Student: The target is the DNA-binding protein G5P from Pseudomonas phage Pf3: MNIQITFTDSVRQGTSAKGNPYTFQEGFLHLEDKPFPLQCQFFVESVIPAGSYQVPYRINVNNGRPELAFDFKAMKRA

The starting antibody Fv, numbered sequentially along each chain, is: VH: QVQLVQSGAEVKKPGSSVKVSCKASGGTFSNSAISWVRQAPGQGLEWMGRIFVIPDAANYAQKFQGRVTITADKSTSTAYMELSSLRSEDTAVYYCARNPSLGVVFLDYFGYWGQGTLVTVSS VL: DIQMTQSPSSVSASVGDRVTITCRASQGIKYARAWYQQTPGKAPKLLIYAAASRASGVPSRFSGSGSGTDFTLTISSLQPEDFATYYCQQSDMDPTTFGPGTKVDIK

A model of the two together, with the target as the first chain:
């Protein structure tokens, strides 16, 4: 399954208390049933160039709760 | 259903510290972003900072940098806000608020709020 | 920091009236627009997110609109439970900031 995400240049990076690097990047999640995209912070491995992408995803279930898992390495420009 | 329950009201002297707790139930705590927002009497809302529980990363508004510490304890599903060097103008109701999340995606609005904790700083 | 203003600061209105609250940002806001309702003694409640999407359980009389630096909350037919203070929010930039509030009182 693919979903459209538009990433911006707004990025937060740092090191967690346990010494692990992290990257949060602003993006907009486009849903077919919504007139406007949802502004989100995405936990990503590395900064994504700003722009719109078709991003493969799957729904994982953790402790009975659905979560989105994105494959940013397989995404394509939209 | 997500619920956020905060610790009780506190009265503090100037120069001291306060630590407010926010216990979450419902939802997945590990994939949470918890913000702290305060409201002085008769005033508007002021964002203080946020923690992403994973990767245990906190960000603070510049106004509070150096005085505020936001932490989370996954084993108890509880976030904490500690504000040091208290002044009379820190008298406010302190709210915790949760951004909805779907795994590694955090929405940029506050869908769930705690009941608020009144902190009174008086000499 | 993005500064937010709201207009009016207060309004006296009757049940059934249409009420419009305007929020202005110091610089342009793409989509990160939310509106909150707060009754005395209670926490804020999300009404509108993503500029025009109603939160779950929010009646259809509440609507959001706008673009650029200006956006509005409209209550099409004011009900007794709508007497509260309303806050706009931007999340385009940290720190996220709120408007100063608009108090809606019964006439």
């Amino acid at each position: 399954m693919n979903i459209q995400i538009t990433f911006t240049d707004s990025v937060r990076q740092g090191t967690s208390a346990k010494g692990n690097p992290y990257t949060f990047q602003e993006g907009f999640l486009h849903l077919e049933d919504k007139p406007f995209p949802l502004q989100c912070q995405f936990f990503v491995e590395s900064v994504i160039p700003a722009g719109s992408y078709q991003v493969p995803y799957r729904i994982n279930v953790n402790n009975g709760r659905p979560e989105l898992a994105f494959d940013f390495k397989a995404m394509k420009r939209a | 259903q997500v619920q956020l329950v905060q610790s009780g009201a506190e009265v503090k002297k100037p120069g001291s510290s306060v630590k407010v707790s926010c216990k979450a139930s419902g939802g997945t705590f590990s994939n949470s972003a918890i913000s702290w927002v305060r409201q002085a009497p008769g005033q508007g809302l002021e964002w203080m900072g946020r923690i992403f529980v994973i990767p245990d990363a906190a960000n603070y508004a510049q106004k509070f940098q150096g005085r505020v510490t936001i932490t989370a304890d996954k084993s108890t599903s509880t976030a904490y806000m500690e504000l040091s060097s208290l002044r009379s103008e820190d008298t406010a109701v302190y709210y915790c608020a949760r951004n909805p999340s779907l795994g590694v995606v955090f929405l940029d609005y506050f869908g769930y709020w705690g009941q608020g904790t009144l902190v009174t700083v008086s000499s | 920091d993005i500064q937010m203003t709201q207009s009016p600061s207060s309004v006296s209105a009757s049940v059934g009236d249409r009420v419009t609250i305007t929020c202005r940002a110091s610089q342009g806001i793409k989509y990160a627009r939310a509106w909150y309702q707060q009754t005395p003694g209670k926490a804020p409640k999300l009404l509108i997110y993503a500029a025009a999407s109603r939160a779950s359980g929010v009646p259809s009389r509440f609507s959001g609109s706008g673009s650029g630096t200006d956006f509005t909350l409209t209550i099409s037919s004011l009900q007794p439970e709508d007497f509260a203070t309303y806050y706009c929010q931007q999340s385009d930039m940290d720190p996220t900031t709120f408007g100063p509030g608009t108090k809606v009182d019964i006439k």

Tutor: Every structure and every effect on binding here is a computed prediction, not a measurement.

Student: I mark antibody residues H: or L: and leave the target's unprefixed. H:F52 rests against F24, H:A57 against Y22 and H:L102 against L68. Would H:F52I + H:A57I + H:L102V be expected to raise or lower binding?

Tutor: Lower it, most likely. The variant has no reliable bound structure. Three beta-branched side chains may fit these surfaces poorly, but none can be singled out.

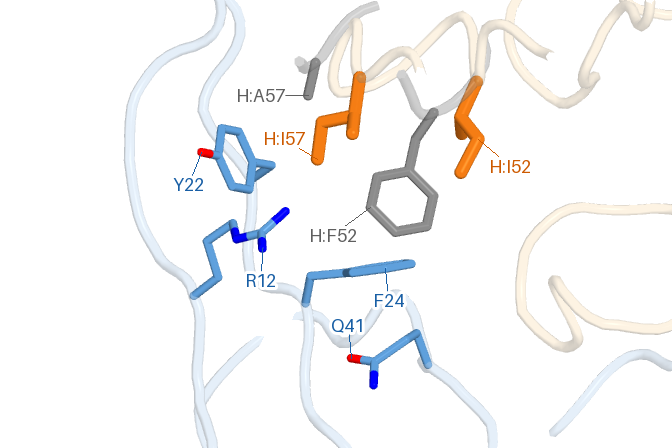
H:A57I and H:F52I near R12, Y22, F24 and Q41, with old side chains gray, new ones orange and target residues blue. Each close-up shows one of several predicted models, with close polar atoms joined by dashes; some don't hold up in repeat predictions, and the text doesn't count them.

Student: H:I54 touches F43, H:L107 touches L38 and C40, and framework residue L:Y49 lies against L38 and hydrogen-bonds to K34. Any binding penalty from H:I54L + H:L107G + L:Y49R?

Tutor: Yes, a predicted penalty, and the antibody's placement becomes uncertain. Glycine removes a side chain and arginine brings positive charge near K34, so lost packing and repulsion are both plausible.

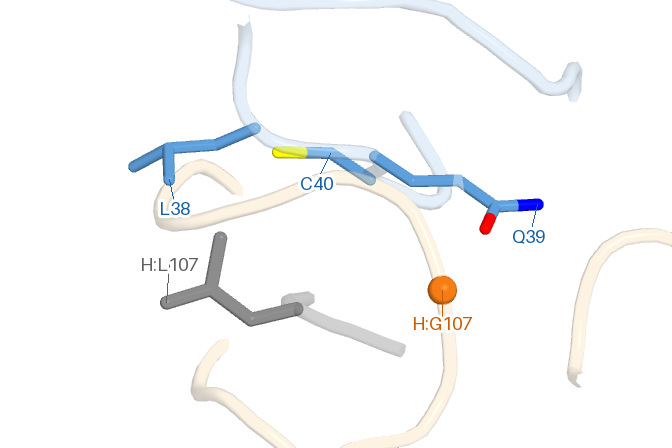
H:L107G near L38, Q39 and C40, with the variant superimposed on the earlier design's pose.

Student: In CDR-L1, L:Y31 nestles against F28, F36 and P37. Does L:Y31R leave binding intact?

Tutor: No, it is predicted to impair binding. The new contacts are uncertain, but this nonpolar patch probably suits an aromatic ring better than a flexible, charged side chain.

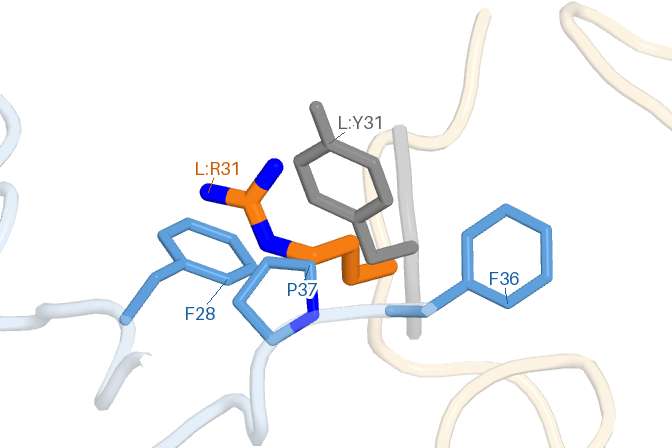
L:Y31R beside F28, F36 and P37, overlaid on the earlier design's pose.

Student: L:A51, in CDR-L2, also touches F36. Is L:A51F a favourable change?

Tutor: No, it is modelled as unfavourable, with no dependable binding arrangement. Phenylalanine may be too large for the space beside F36.

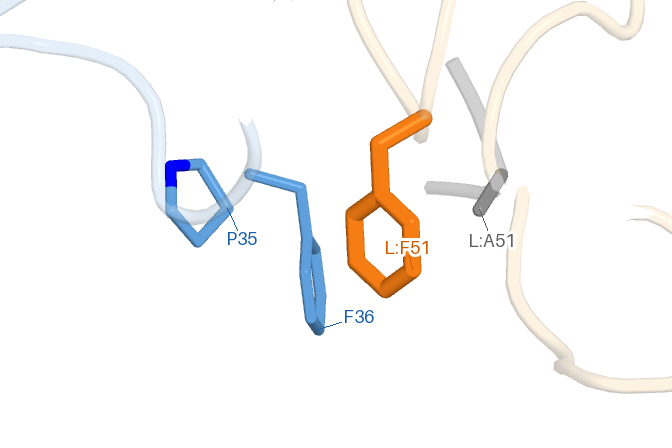
L:A51F beside P35 and F36.

Student: H:T28, in CDR-H1, only grazes R65 and E67. Relative to the running best, still the starting design, would H:T28N be expected to raise or lower binding?

Tutor: Neither; it would likely leave binding unchanged. Asparagine just brushes E67, suggesting that either small polar residue serves at this edge. Elsewhere, H:P55 loses contact with F43 and L:Y31 with F36, at no apparent cost. The replacement is not kept.

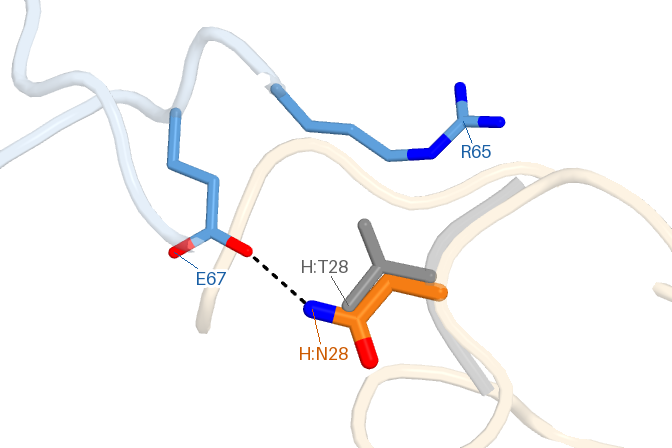
H:T28N near R65 and E67.

Student: H:F52 and H:F106 both lean on F24, and the backbone of H:F106 pairs with that of Q41. Any binding penalty from H:F52Y + H:F106L?

Tutor: Yes, a computed penalty, with no trustworthy structure to explain it. The added hydroxyl, the lost ring or both might disturb packing around F24.

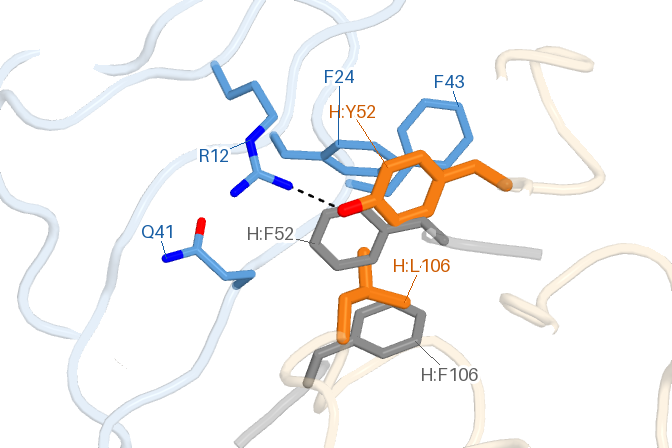
H:F106L and H:F52Y with R12, F24, Q41 and F43.

Student: L:S53 skims K34 and P35, much as H:T28 skims R65 and E67. Does H:T28N + L:S53V leave binding intact?

Tutor: No, predicted binding suffers, and the complex is poorly defined. H:T28N alone is neutral, so suspicion falls on L:S53V or the combination. A small polar residue may sit better beside K34.

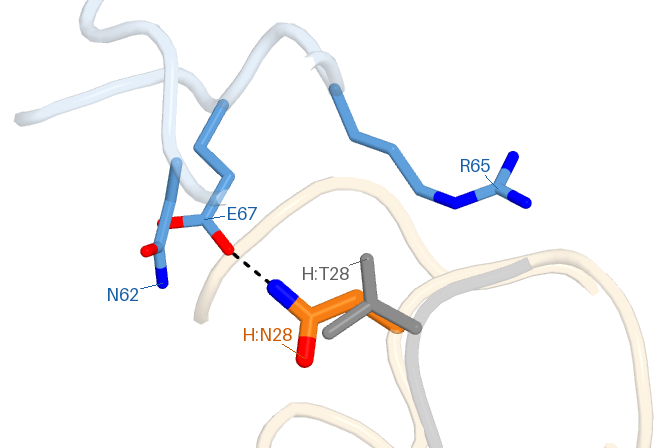
H:T28N with N62, R65 and E67.

Student: H:F52 meets F24 and H:L102 meets L68. Is swapping their side chains, H:F52L + H:L102F, favourable?

Tutor: No, the prediction is unfavourable and offers no firm contacts. Both positions stay hydrophobic, which suggests that shape matters at one or both.

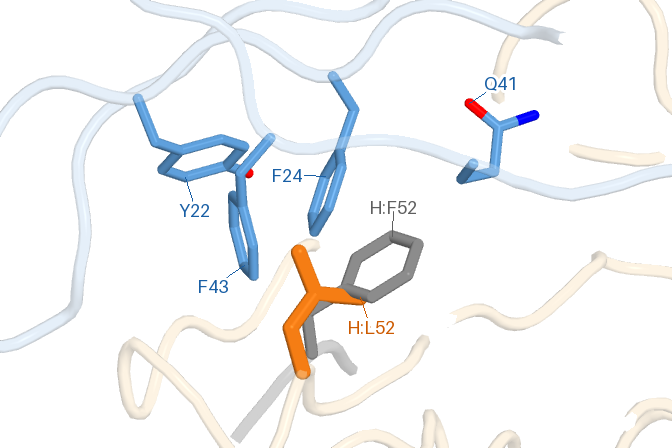
H:F52L among Y22, F24, Q41 and F43.

Student: L:Y31 covers F28, F36 and P37, while L:D92 lightly contacts E26 and Q39. Would L:Y31K + L:D92F be expected to raise or lower binding?

Tutor: Lower it, most likely. No clear binding mode emerges. Lysine may suit the nonpolar patch as poorly as arginine, although L:D92F could contribute.

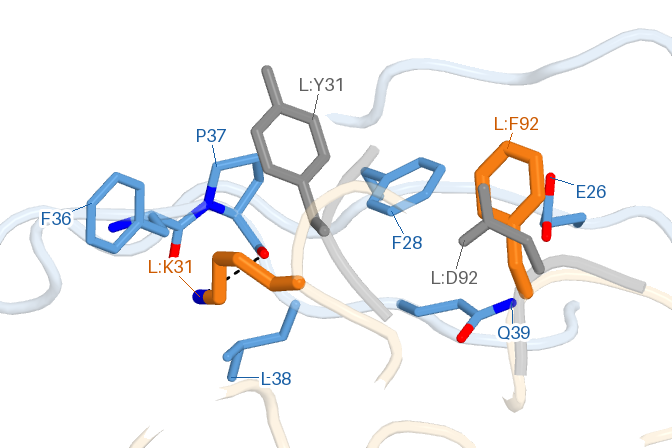
L:Y31K and L:D92F near E26, F28, F36, P37 and Q39.

Student: In CDR-H3, H:V104 touches F43 and H:D108 touches Q39, each pairing backbones with its partner; the aspartate adds another hydrogen bond to Q39. L:M93 has no stable contact. Any binding penalty from H:V104F + H:D108N + L:M93L?

Tutor: None; it's a large predicted bonus, and this becomes the running best. H:F104 keeps both interactions with F43, while H:N108 holds only a hydrogen bond to the backbone of Q39. L:K30 gains a salt bridge with E26, the backbone of H:G26 bonds to R65, and the backbone of L:Y31 replaces that of L:S91 in bonding to Q39. Aromatic packing on F43 or removing a charge near Q39 could help, but the credit cannot be divided.

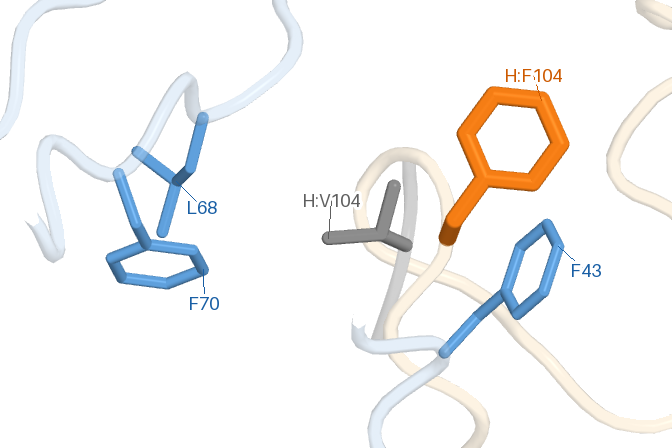
H:V104F with F43, L68 and F70.

Student: H:N31 hydrogen-bonds to E67, and H:F106 has its ring on F24 and its backbone paired with Q41. Does H:N31R + H:F106Y leave binding intact?

Tutor: Yes, and it improves predicted binding, so both are carried forward. H:R31 forms a salt bridge with E67, while H:Y106 preserves the phenylalanine's contacts. Charge pairing is a plausible reason, though neither replacement appears alone.

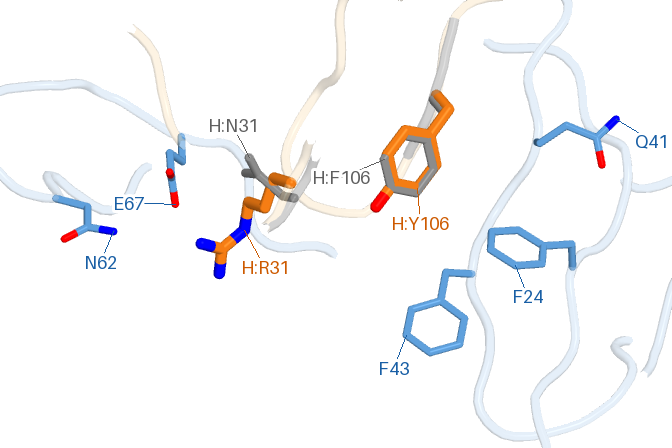
H:F106Y and H:N31R with F24, Q41, F43, N62 and E67.

Student: H:F104 holds F43 by side chain and backbone, and L:Y49 contacts K34 and L38. Is H:F104Y + L:Y49S favourable?

Tutor: No, strongly unfavourable in the prediction. H:Y104 retains the F43 interactions, but L:S49 makes no lasting contact. L:K30 also loses E26 and F28, and H:T28 loses a hydrogen bond to E67. Serine is probably too short to stand in for tyrosine, though the hydroxyl on H:Y104 may cost something too.

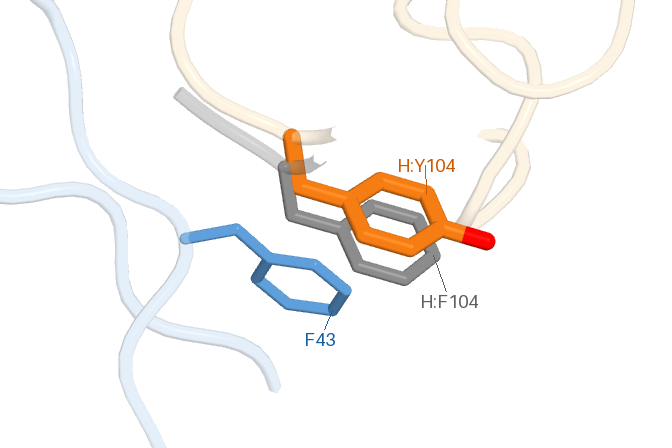
H:F104Y beside F43.

Student: L:A51 still rests on F36. Relative to the running best, would L:A51I be expected to raise or lower binding?

Tutor: Raise it, most likely, and it joins the running best. Isoleucine stays against F36, and H:N108 gains packing and backbone pairing with Q39. It may fill space that alanine leaves empty and phenylalanine overfills, although the phenylalanine variant has a different background.

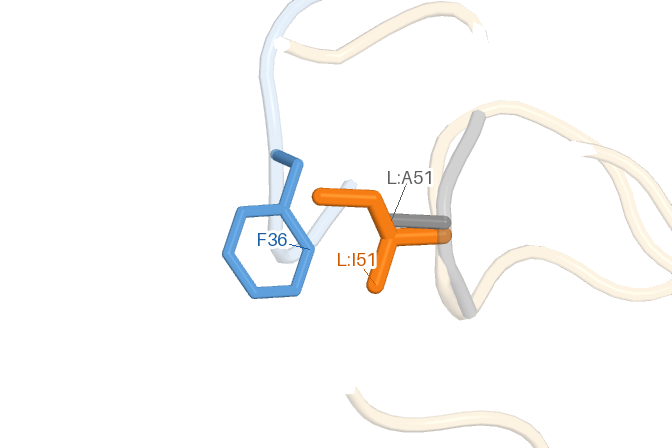
L:A51I beside F36.

Student: Any binding penalty from H:F104I, which replaces the ring lying against F43?

Tutor: None predicted, and no bonus either. Isoleucine keeps the backbone bond and packing with F43 and also reaches F70 and F72. A sizeable hydrophobic side chain seems sufficient, aromatic or not. The running best keeps phenylalanine.

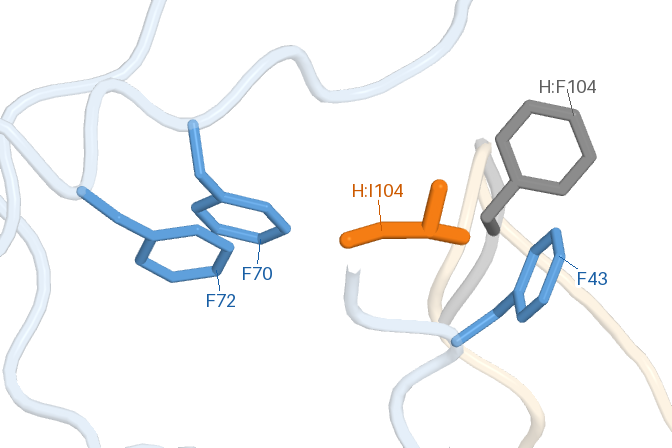
H:F104I with F43, F70 and F72.

Student: H:G26 now has no consistent contact, H:L102 touches L68, and H:Y106 engages F24 and Q41. Does H:G26R + H:L102M + H:Y106R leave binding intact?

Tutor: No, it severely impairs modelled binding and leaves no credible complex. Trading the ring beside F24 for a charge is a reasonable suspect, but the other replacements may share the blame.

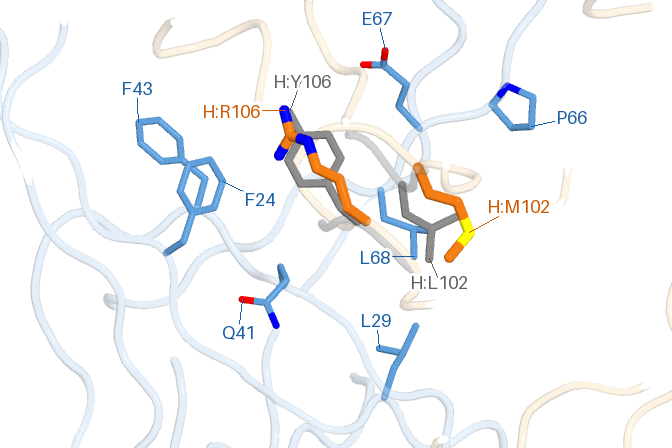
H:Y106R and H:L102M near F24, L29, Q41, F43 and L68.

Student: H:G27 brushes R65, and H:V105 tucks against C40, F42 and F70. Is H:G27S + H:V105Y favourable?

Tutor: No, it is computed to be highly unfavourable. H:S27 grazes N63, and H:Y105 adds L29 and L68 to valine's contacts. H:L102 trades its packing on L68 for a backbone bond, while H:N108 loses packing and backbone pairing with Q39. Tyrosine may touch more while pushing CDR-H3 out of place; losing glycine's flexibility could also matter.

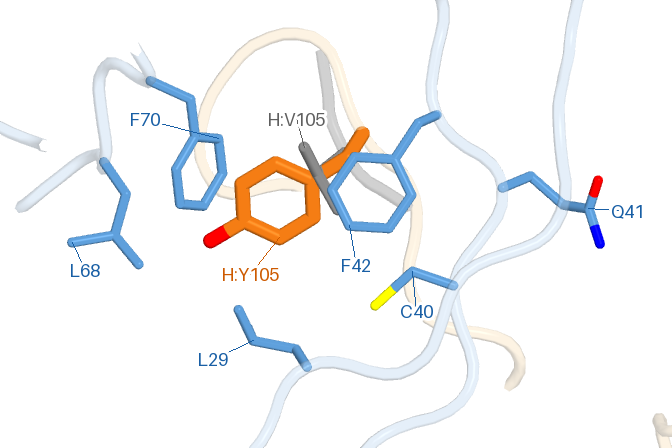
H:V105Y among L29, C40, F42, L68 and F70.

Student: In CDR-H2, H:I54 touches F43, H:P55 sits against Y22, F24 and F43, and H:N59 just reaches R12. Would H:I54L + H:P55I + H:N59K be expected to raise or lower binding?

Tutor: Lower it, most likely, and by a lot. H:L54 keeps F43, but H:I55 loses F24, H:K59 finds no stable partner, and H:N108 again loses packing and backbone pairing with Q39. Proline may be shaping the loop, and lysine may be repelled by R12.

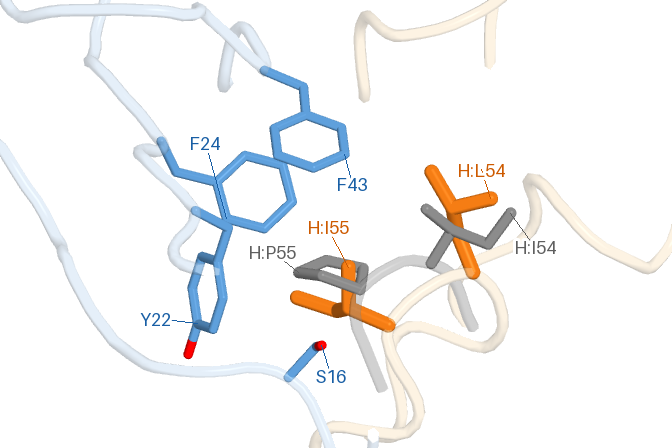
H:P55I and H:I54L with S16, Y22, F24 and F43.

Student: H:G103 skims L68. L:Y31 lies on F28, F36 and P37, with its backbone bonded to Q39. Any binding penalty from H:G103M + L:Y31H?

Tutor: Yes, a large predicted penalty, with the geometry too uncertain to read. Methionine may crowd CDR-H3, and the smaller, more polar histidine may cover the nonpolar patch less well.

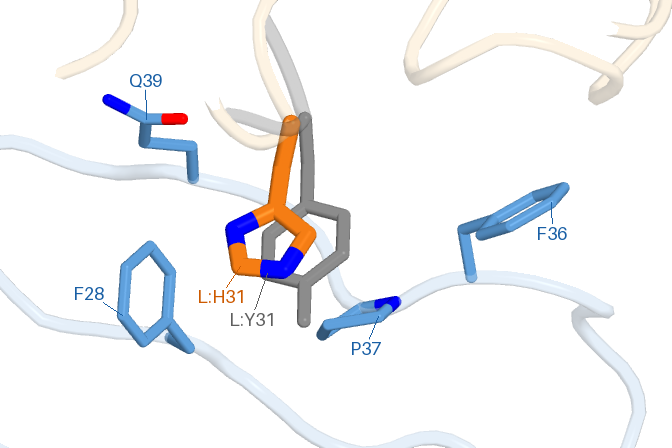
L:Y31H near F28, F36, P37 and Q39, overlaid on the earlier design's pose.

Student: Which design is best overall?

Tutor: The one carrying H:N31R + H:V104F + H:F106Y + H:D108N + L:A51I + L:M93L. It is predicted to bind far better than the start, with a confidently modelled interface: VH: QVQLVQSGAEVKKPGSSVKVSCKASGGTFSRSAISWVRQAPGQGLEWMGRIFVIPDAANYAQKFQGRVTITADKSTSTAYMELSSLRSEDTAVYYCARNPSLGFVYLNYFGYWGQGTLVTVSS VL: DIQMTQSPSSVSASVGDRVTITCRASQGIKYARAWYQQTPGKAPKLLIYAIASRASGVPSRFSGSGSGTDFTLTISSLQPEDFATYYCQQSDLDPTTFGPGTKVDIK

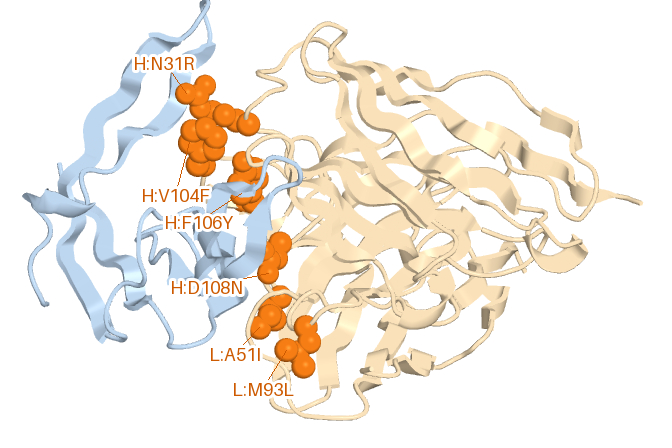
The whole final complex, with the target pale blue, the binder pale orange and side chains that differ from the start as orange spheres.

Student: What does this target want from a binder?

Tutor: The predictions favour a CDR-H3 that pairs its backbone with the target's strand at Q39, Q41 and F43, through H:N108, H:Y106 and H:F104. Its side chains are mostly hydrophobic: phenylalanine or isoleucine at H:104, compact valine at H:105, an aromatic ring at H:106, and leucines at H:102 and H:107.

Around that core, they favour keeping H:F52 and H:P55 against F24, L:Y31 on F28, F36 and P37, and L:Y49 beside K34 and L38, with a medium-sized hydrophobic residue at L:51. Positive charges appear to fit where they have acidic partners, as H:R31 has E67 and L:K30 has E26.

They disfavour charges in place of the interface's aromatic rings, a large ring at L:51, added bulk at H:103 or H:105, and shortening H:L107 or L:Y49. Only the warnings at L:31 and L:51 rest on single replacements; the others are inferred from combinations.